# Design review: a minibinder against a YcfA family protein

The target is a YcfA family protein from the unclassified Parcubacteria group.

Target sequence: MGEYANVKIKKLLNFIKRLVSHNKDLQLVQGGRHNYLVKYPFWSRPFPIPFKQRIVSKFIVKDLKEALVKDNICTEEEFDNEFK

Starting binder: QEEEIEELFRRIFESVENRFNRSAKDEDDAYDLFDIFQNQFNRVMDAVEAAARQAGSSTSSDSDDDLDRLFSRFYRRLWDRIWDLIDAFERRRQ

This is the structural model for those sequences.
């Protein structure tokens, strides 16, 4: 119903993998059984993305967008073209 | 009303933190506790949003922004604590 309310985990992870392929400082690794971690040198802690559910919480998606855009890992337009 | 929701999340966060202190023995335990809280937190946020829409307050963009900020604040704080535990466990294994 709201923005980013229907973002599928597979689509989100594929987008991040594309970013990783174009940015040598960005990493995607698994954290525990049910989370991927997005790592970037500017971040004091990795960003966790849960993958147990097929649909990622819109609140998590919004937080991830803010983190990626703030450090110019992607543009707001790139993210929104994919997930809005 | 926002203050009441913030107090609820603070109490939930404290309860989860106490559970971490008593039962987390390695990084896998920390990740498992994060999974439980994360799922519960997301369900609470969905219920709060649905209740707000049913009450007719969902037309205000300020109310939606407040919920986004509330989630981000407590989700980040939870993850910060869990990651600090995970990092500490990993360093002990070095």
């Amino acid at each position: 119903m709201g923005e980013y309310a229907n973002v599928k985990i597979k689509k989100l992870l594929n987008f991040i993998k594309r970013l990783v392929s174009h940015n040598k400082d960005l990493q995607l690794v698994q954290g525990g059984r049910h989370n991927y971690l997005v790592k970037y040198p500017f971040w004091s802690r990795p960003f966790p993305i849960p993958f147990k559910q097929r649909i990622v919480s819109k609140f998590i998606v919004k937080d991830l967008k803010e983190a990626l855009v703030k450090d110019n890992i992607c543009t707001e337009e790139e993210f929104d073209n994919e997930f809005k | 009303q926002e203050e009441e929701i913030e107090e609820l999340f603070r109490r939930i966060f404290e309860s989860v933190e106490n559970r971490f202190n008593r039962s987390a023995k390695d990084e896998d335990d920390a990740y498992d506790l994060f999974d439980i809280f994360q799922n519960q937190f997301n369900r609470v946020m969905d219920a709060v949003e649905a209740a707000a829409r049913q009450a007719g307050s969902s037309t205000s963009s300020d109310s939606d922004d407040d919920l986004d900020r509330l989630f981000s604040r407590f989700y980040r704080r939870l993850w910060d604590r869990i990651w600090d535990l995970i990092d500490a466990f990993e360093r002990r294994r070095q």

All structures and effects on binding described here are computed estimates, not measured results.

## Helices 2 and 3 around target P50, F59 and I60

Q38E+F71R+E90F is predicted to reduce target engagement relative to the starting design. Binder F71 rests against target F59 and I60, whereas R71 brings its positive charge near target K52, a plausible cost. The binder shifts, its E38 moves from target P50 to H34 and N35, and its M45 and Y75 lose hydrophobic contacts. Position 90 stays clear of the target.

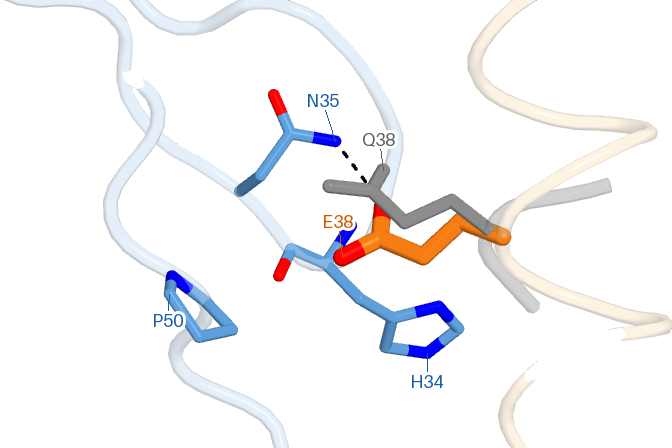
Q38E near target H34, N35 and P50, with the old side chain gray, the new one orange and target residues blue. Dashes in these pictures mark polar contacts in a single prediction; the text counts only contacts that most of the models share.

The computed verdict on Y75E+D80N+D84E is a severely impaired binder. Position 75 trades an aromatic contact with target I60 for an acid beside target F59 and D63, while positions 80 and 84 both lose salt bridges to target R45. Repulsion and lost charge pairing may both contribute.

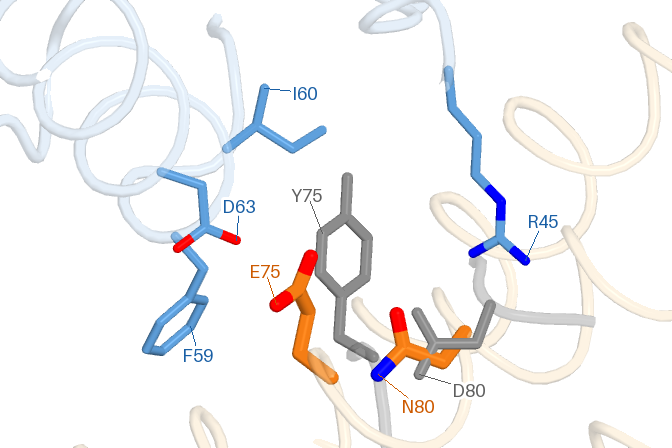
Y75E and D80N with target R45, F59, I60 and D63.

The N39A variant's affinity is estimated to be lower than that of the starting design. Binder N39, on helix 2, only grazes target Q53, and alanine makes no lasting contact. So small a change does not clearly explain the loss.

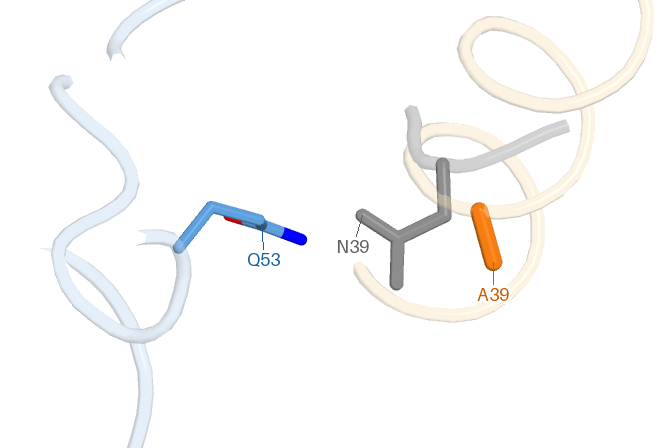
N39A beside target Q53.

Built from the starting design, Q38E+S72E is modelled as neither stronger nor weaker. Binder E38 stays against target P50 and adds a hydrogen bond to the target S57 backbone. Position 72 exchanges a hydrogen bond to target D63 for contact with target F59 and a salt bridge to K62. Its charge remains near that aspartate, so gains and costs may cancel.

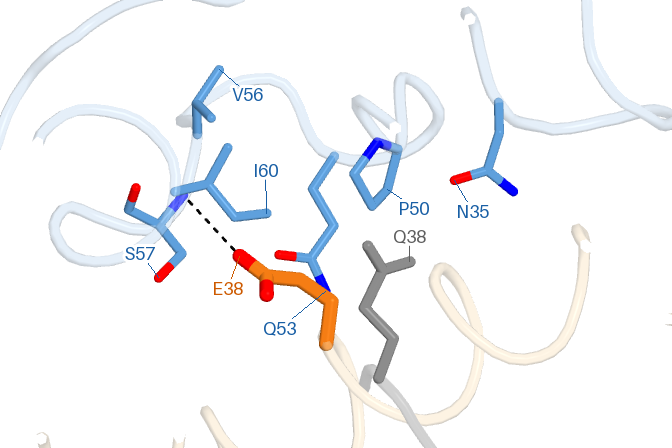
Q38E among target P50, S57 and I60.

With Q38V+D68I+Y75D, the complex is expected to form far less readily. Binder V38 meets target I60 instead of P50, and binder I68 replaces a salt bridge to target K62 with packing against it and F59. Binder D75 loses target I60 and sits near target D63. An acid at position 75 again accompanies a large loss, though neither variant isolates it.

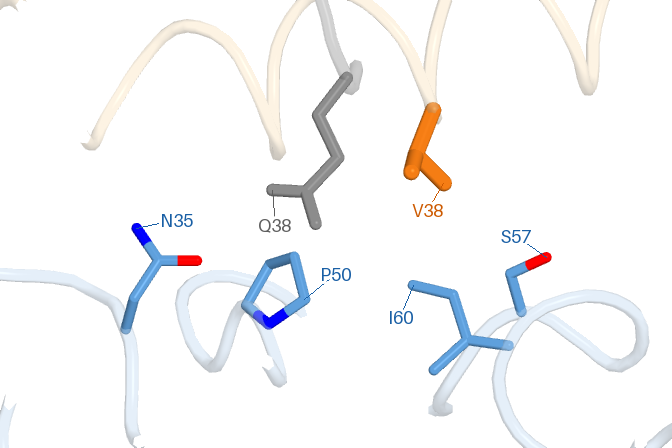
Q38V with target P50 and I60.

R53K+D68N+S72I leaves predicted engagement comparable to the start. Helix 3 gives up the salt bridge from D68 to target K62 and the hydrogen bond from S72 to target D63, so neither appears essential. Position 53 loses only a glancing contact with target M1.

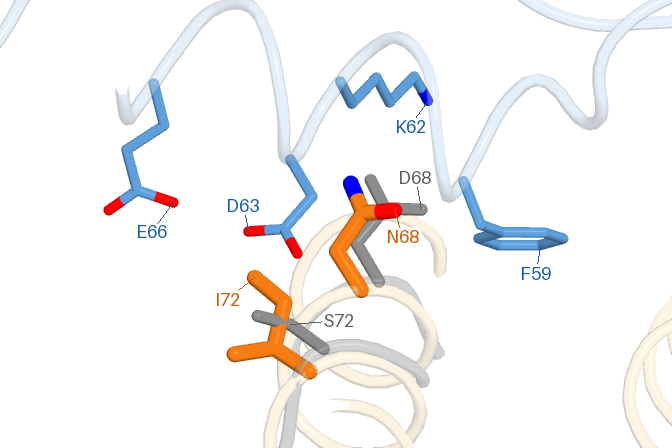
D68N and S72I facing target F59, K62 and D63.

Y31E+Q38E+W79K is judged an equivalent binder in the prediction. Positions 31 and 79 both lose aromatic packing against target L37. New polar links may compensate: binder E31 and E38 bond to the backbones of target G32 and S57, and binder K79 pairs with target D63. Binder W83 also takes over the former W79 contacts with target L37 and P46.

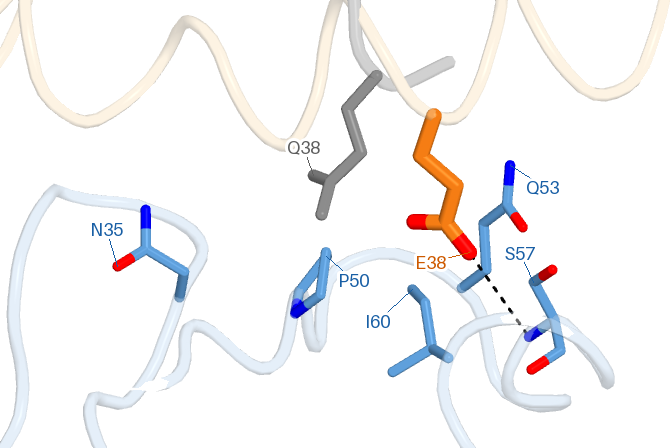
Q38E beside target P50, S57 and I60.

The estimated affinity of Q38F+N42L+D68M is close to that of the starting design. Binder F38 spans target P50 and I60, binder L42 meets target S57, and binder M68 lies along target F59, K62 and D63 in place of a salt bridge. The added hydrophobic contact brings no net gain.

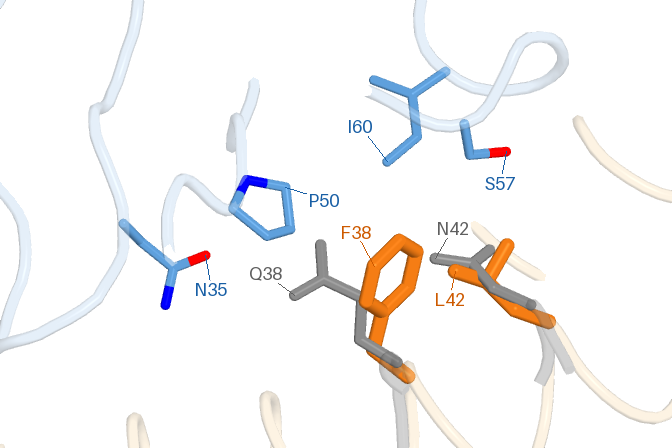
Q38F and N42L with target P50, S57 and I60.

## The target's R33 and R45 loops and the neighboring hydrophobic surface

D32E+D80P is modelled as a weaker binder than the start. Binder E32 lies against target H34 instead of pairing with target R33, which binder D28 picks up. Binder P80 loses the salt bridge to target R45. Proline also lacks the backbone NH that a helix uses, so it may disturb helix 3.

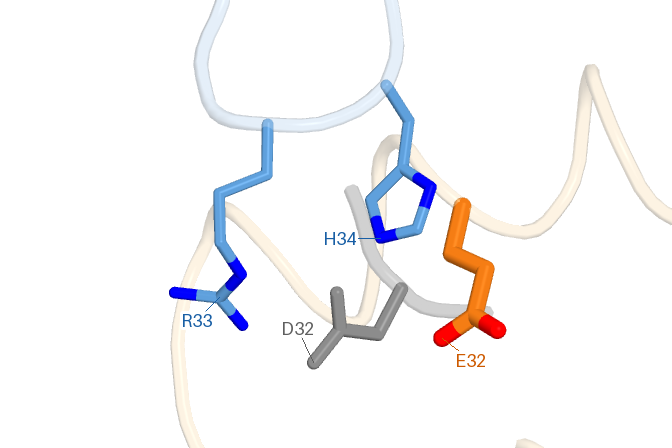
D32E near target R33 and H34.

After D35E+S72F+D80L, the complex is expected to form as readily as before. Binder E35 gives up hydrogen bonds to target H34 and N35 but lies against H34, P50 and K52. Binder F72 covers target F59, K62 and D63, while binder L80 only brushes target R45. Extra packing may offset the lost polar bonds.

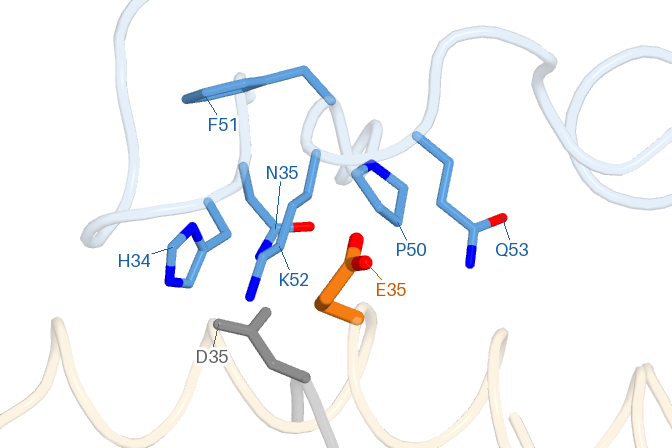
D35E among target H34, N35, P50 and K52.

Q38F+L67I+F71V sharply reduces predicted engagement. Binder V71 keeps target F59 but no longer reaches I60, and position 67 loses a faint contact with that phenylalanine. Binder F38 makes the same contacts as in the earlier neutral variant, so suspicion falls on the helix 3 swaps, especially the loss of the ring at 71.

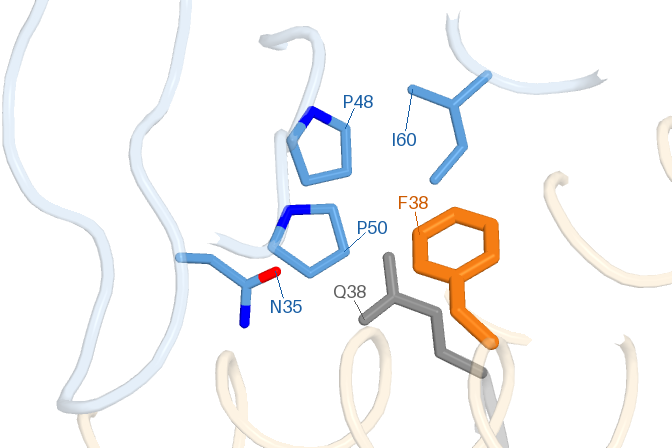
Q38F with target P48, P50 and I60.

For Y31H, the computed verdict is an impaired binder. Binder Y31 lies across target G31, G32 and L37, whereas histidine only skims G31. The smaller, more polar ring probably covers this glycine stretch less well.

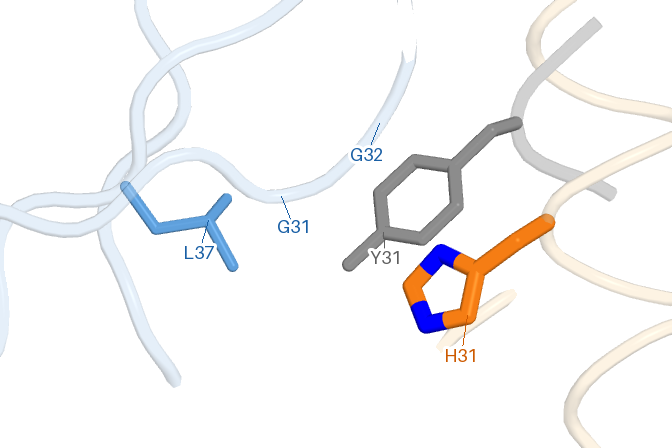
Y31H against target G31, G32 and L37.

The W79E variant's affinity is estimated to fall below that of the start. Binder W79 contacts target L37 and P48 and bonds to the P46 backbone. Glutamate loses all this and approaches target D63, while binder Y75 leaves target I60. Repulsion is a likely factor, since lysine here pairs with the same aspartate in a neutral variant.

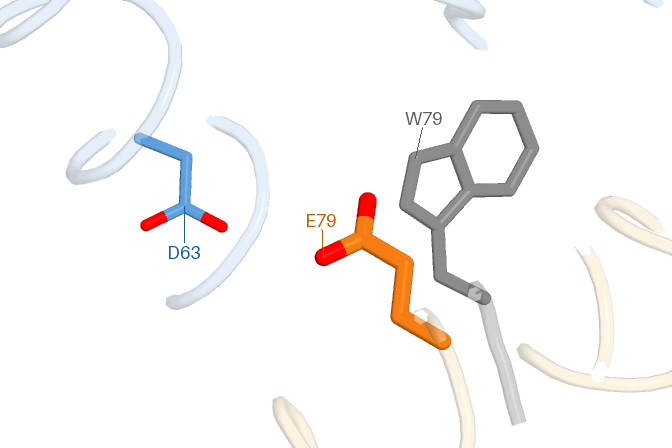
W79E near target D63.

Made alone, R53K is modelled as neither stronger nor weaker. Both side chains carry a positive charge and scarcely reach target M1, which suggests that this helix 2 position is peripheral.

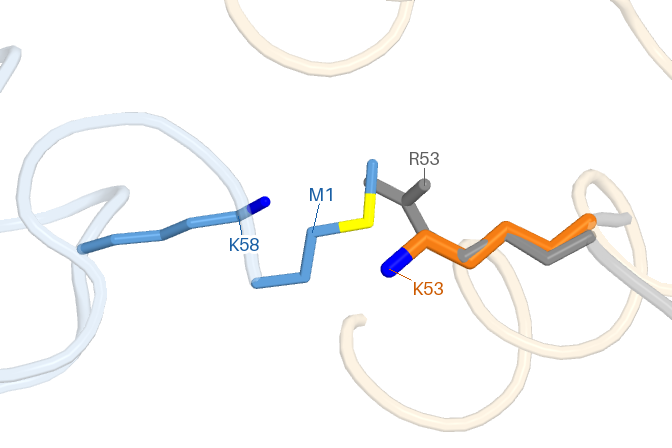
R53K with target M1 and K58.

With D80Q, the complex is expected to form about as readily. The salt bridge from position 80 to target R45 disappears, while binder Y31, D32 and N39 gain contacts. Binder D84 still pairs with that arginine, which may make a second acid unnecessary.

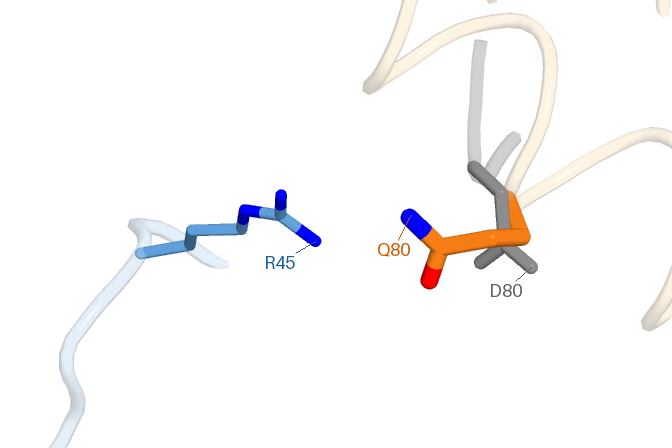
D80Q beside target R45.

W79L improves predicted engagement and becomes the best design so far. Leucine gives up the tryptophan's contacts with target L37, P46 and P48 and makes no steady ones of its own, so the contacts do not explain the gain. A smaller, uncharged, helix-favoring side chain may let helix 3 settle differently.

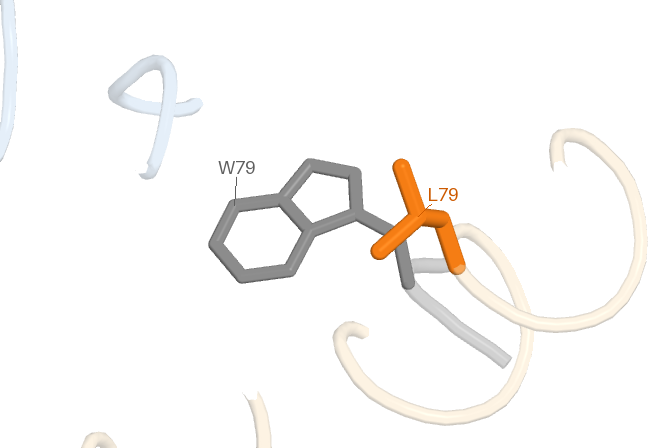
W79L, with the old binder laid onto the new pose.

Added to the W79L design, D28N+Y75S gives a predicted impaired binder. Position 75 trades packing against target F59 and I60 for a hydrogen bond to target D63. Position 28 moves from target G32 to R33, and binder D29 and D32 lose contacts with that arginine. Either site could be responsible, and neither swap is kept.

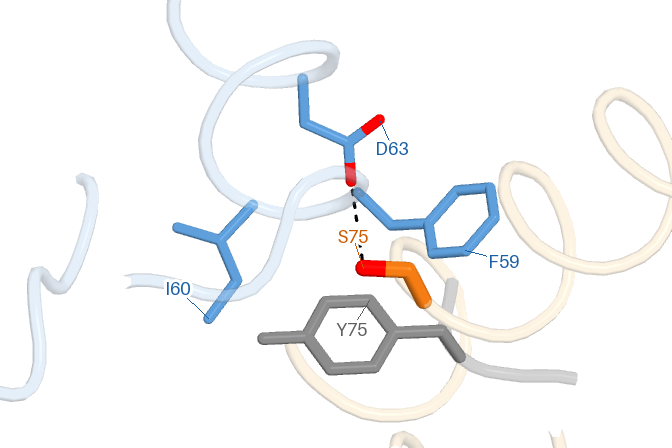
Y75S facing target F59, I60 and D63.

The affinity of Y31L+D80A+D87E is estimated to exceed that of the best design so far, and all three swaps join W79L. Binder L31 loses target L37 but, unlike histidine, still covers target G31 and G32, and it keeps a backbone hydrogen bond to target N35. Position 80 still grazes target R45, and position 87 still pairs with it. The contacts offer no clear cause, though all three new residues favor helices more than the old ones.

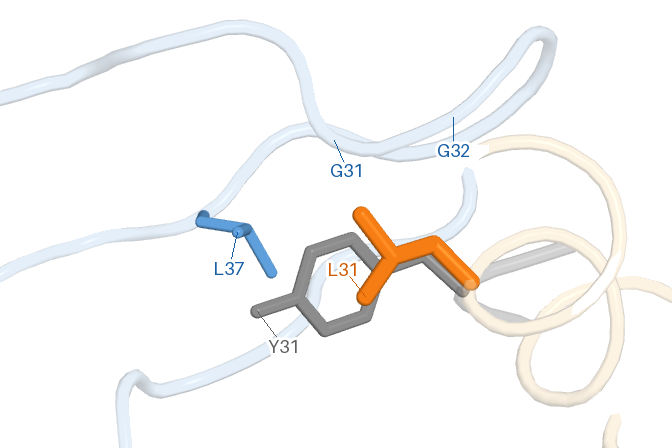
Y31L with target G31, G32 and L37.

## Helices 1 and 2 away from the contact surface

Built from the best design so far, V16L+A52L is the stronger binder in the prediction, and both swaps are kept. Neither position steadily contacts the target before or after, though binder A80 gains a backbone hydrogen bond to target R45. The larger side chains may act indirectly by filling out the helical bundle.

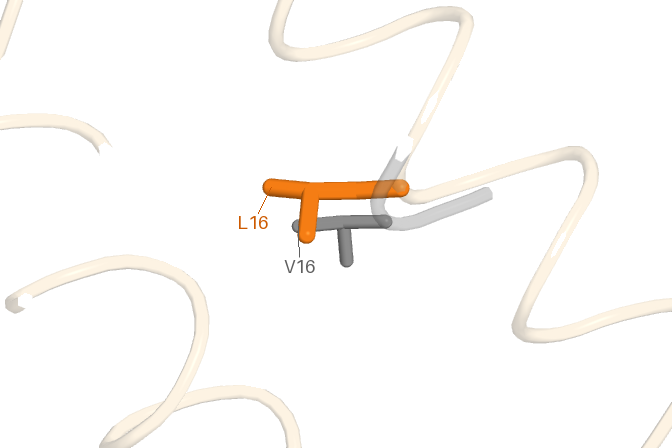
V16L on binder helix 1.

## The whole interface

The best design overall carries V16L+Y31L+A52L+W79L+D80A+D87E. It is predicted to bind far better than the start, and its interface is modelled with confidence.

Final binder: QEEEIEELFRRIFESLENRFNRSAKDEDDALDLFDIFQNQFNRVMDAVEAALRQAGSSTSSDSDDDLDRLFSRFYRRLLARIWDLIEAFERRRQ

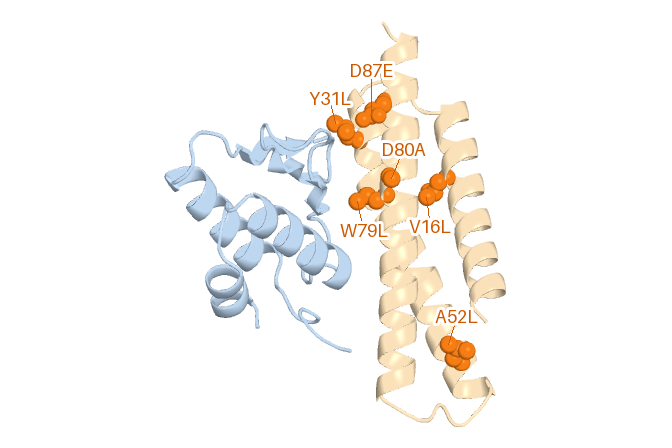
The final complex, with the target pale blue, the binder pale orange and the side chains changed from the start as orange spheres.

The predictions favor hydrophobic cover for target F59 and I60, supplied by binder F41, M45, F71 and Y75. The rings at 71 and 75 look worth keeping: every variant replacing either fares worse, although each includes other swaps. Nearby, binder F34 and L79 meet target P48 in the final model. Leucine is preferred to tryptophan at 79, the only gain traced to a single swap.

Along the target's loops, the predictions favor leucine or tyrosine at binder position 31, over target G31 and G32. They prefer asparagine to alanine at 39, which ends up hydrogen bonded to target Q53. Acids face the arginines: binder D29 and D32 pair with target R33, and binder D84 and E87 with target R45. Position 80 needs no charge, positions 38, 53, 68 and 72 tolerate substitution, and the leucines at 16 and 52 help when added together.

The predictions argue against acids at binder positions 75 and 79, which approach target D63, and against histidine at 31. Charged or smaller residues at 71, serine at 75 and proline at 80 also look unfavorable, though that evidence comes only from combined swaps.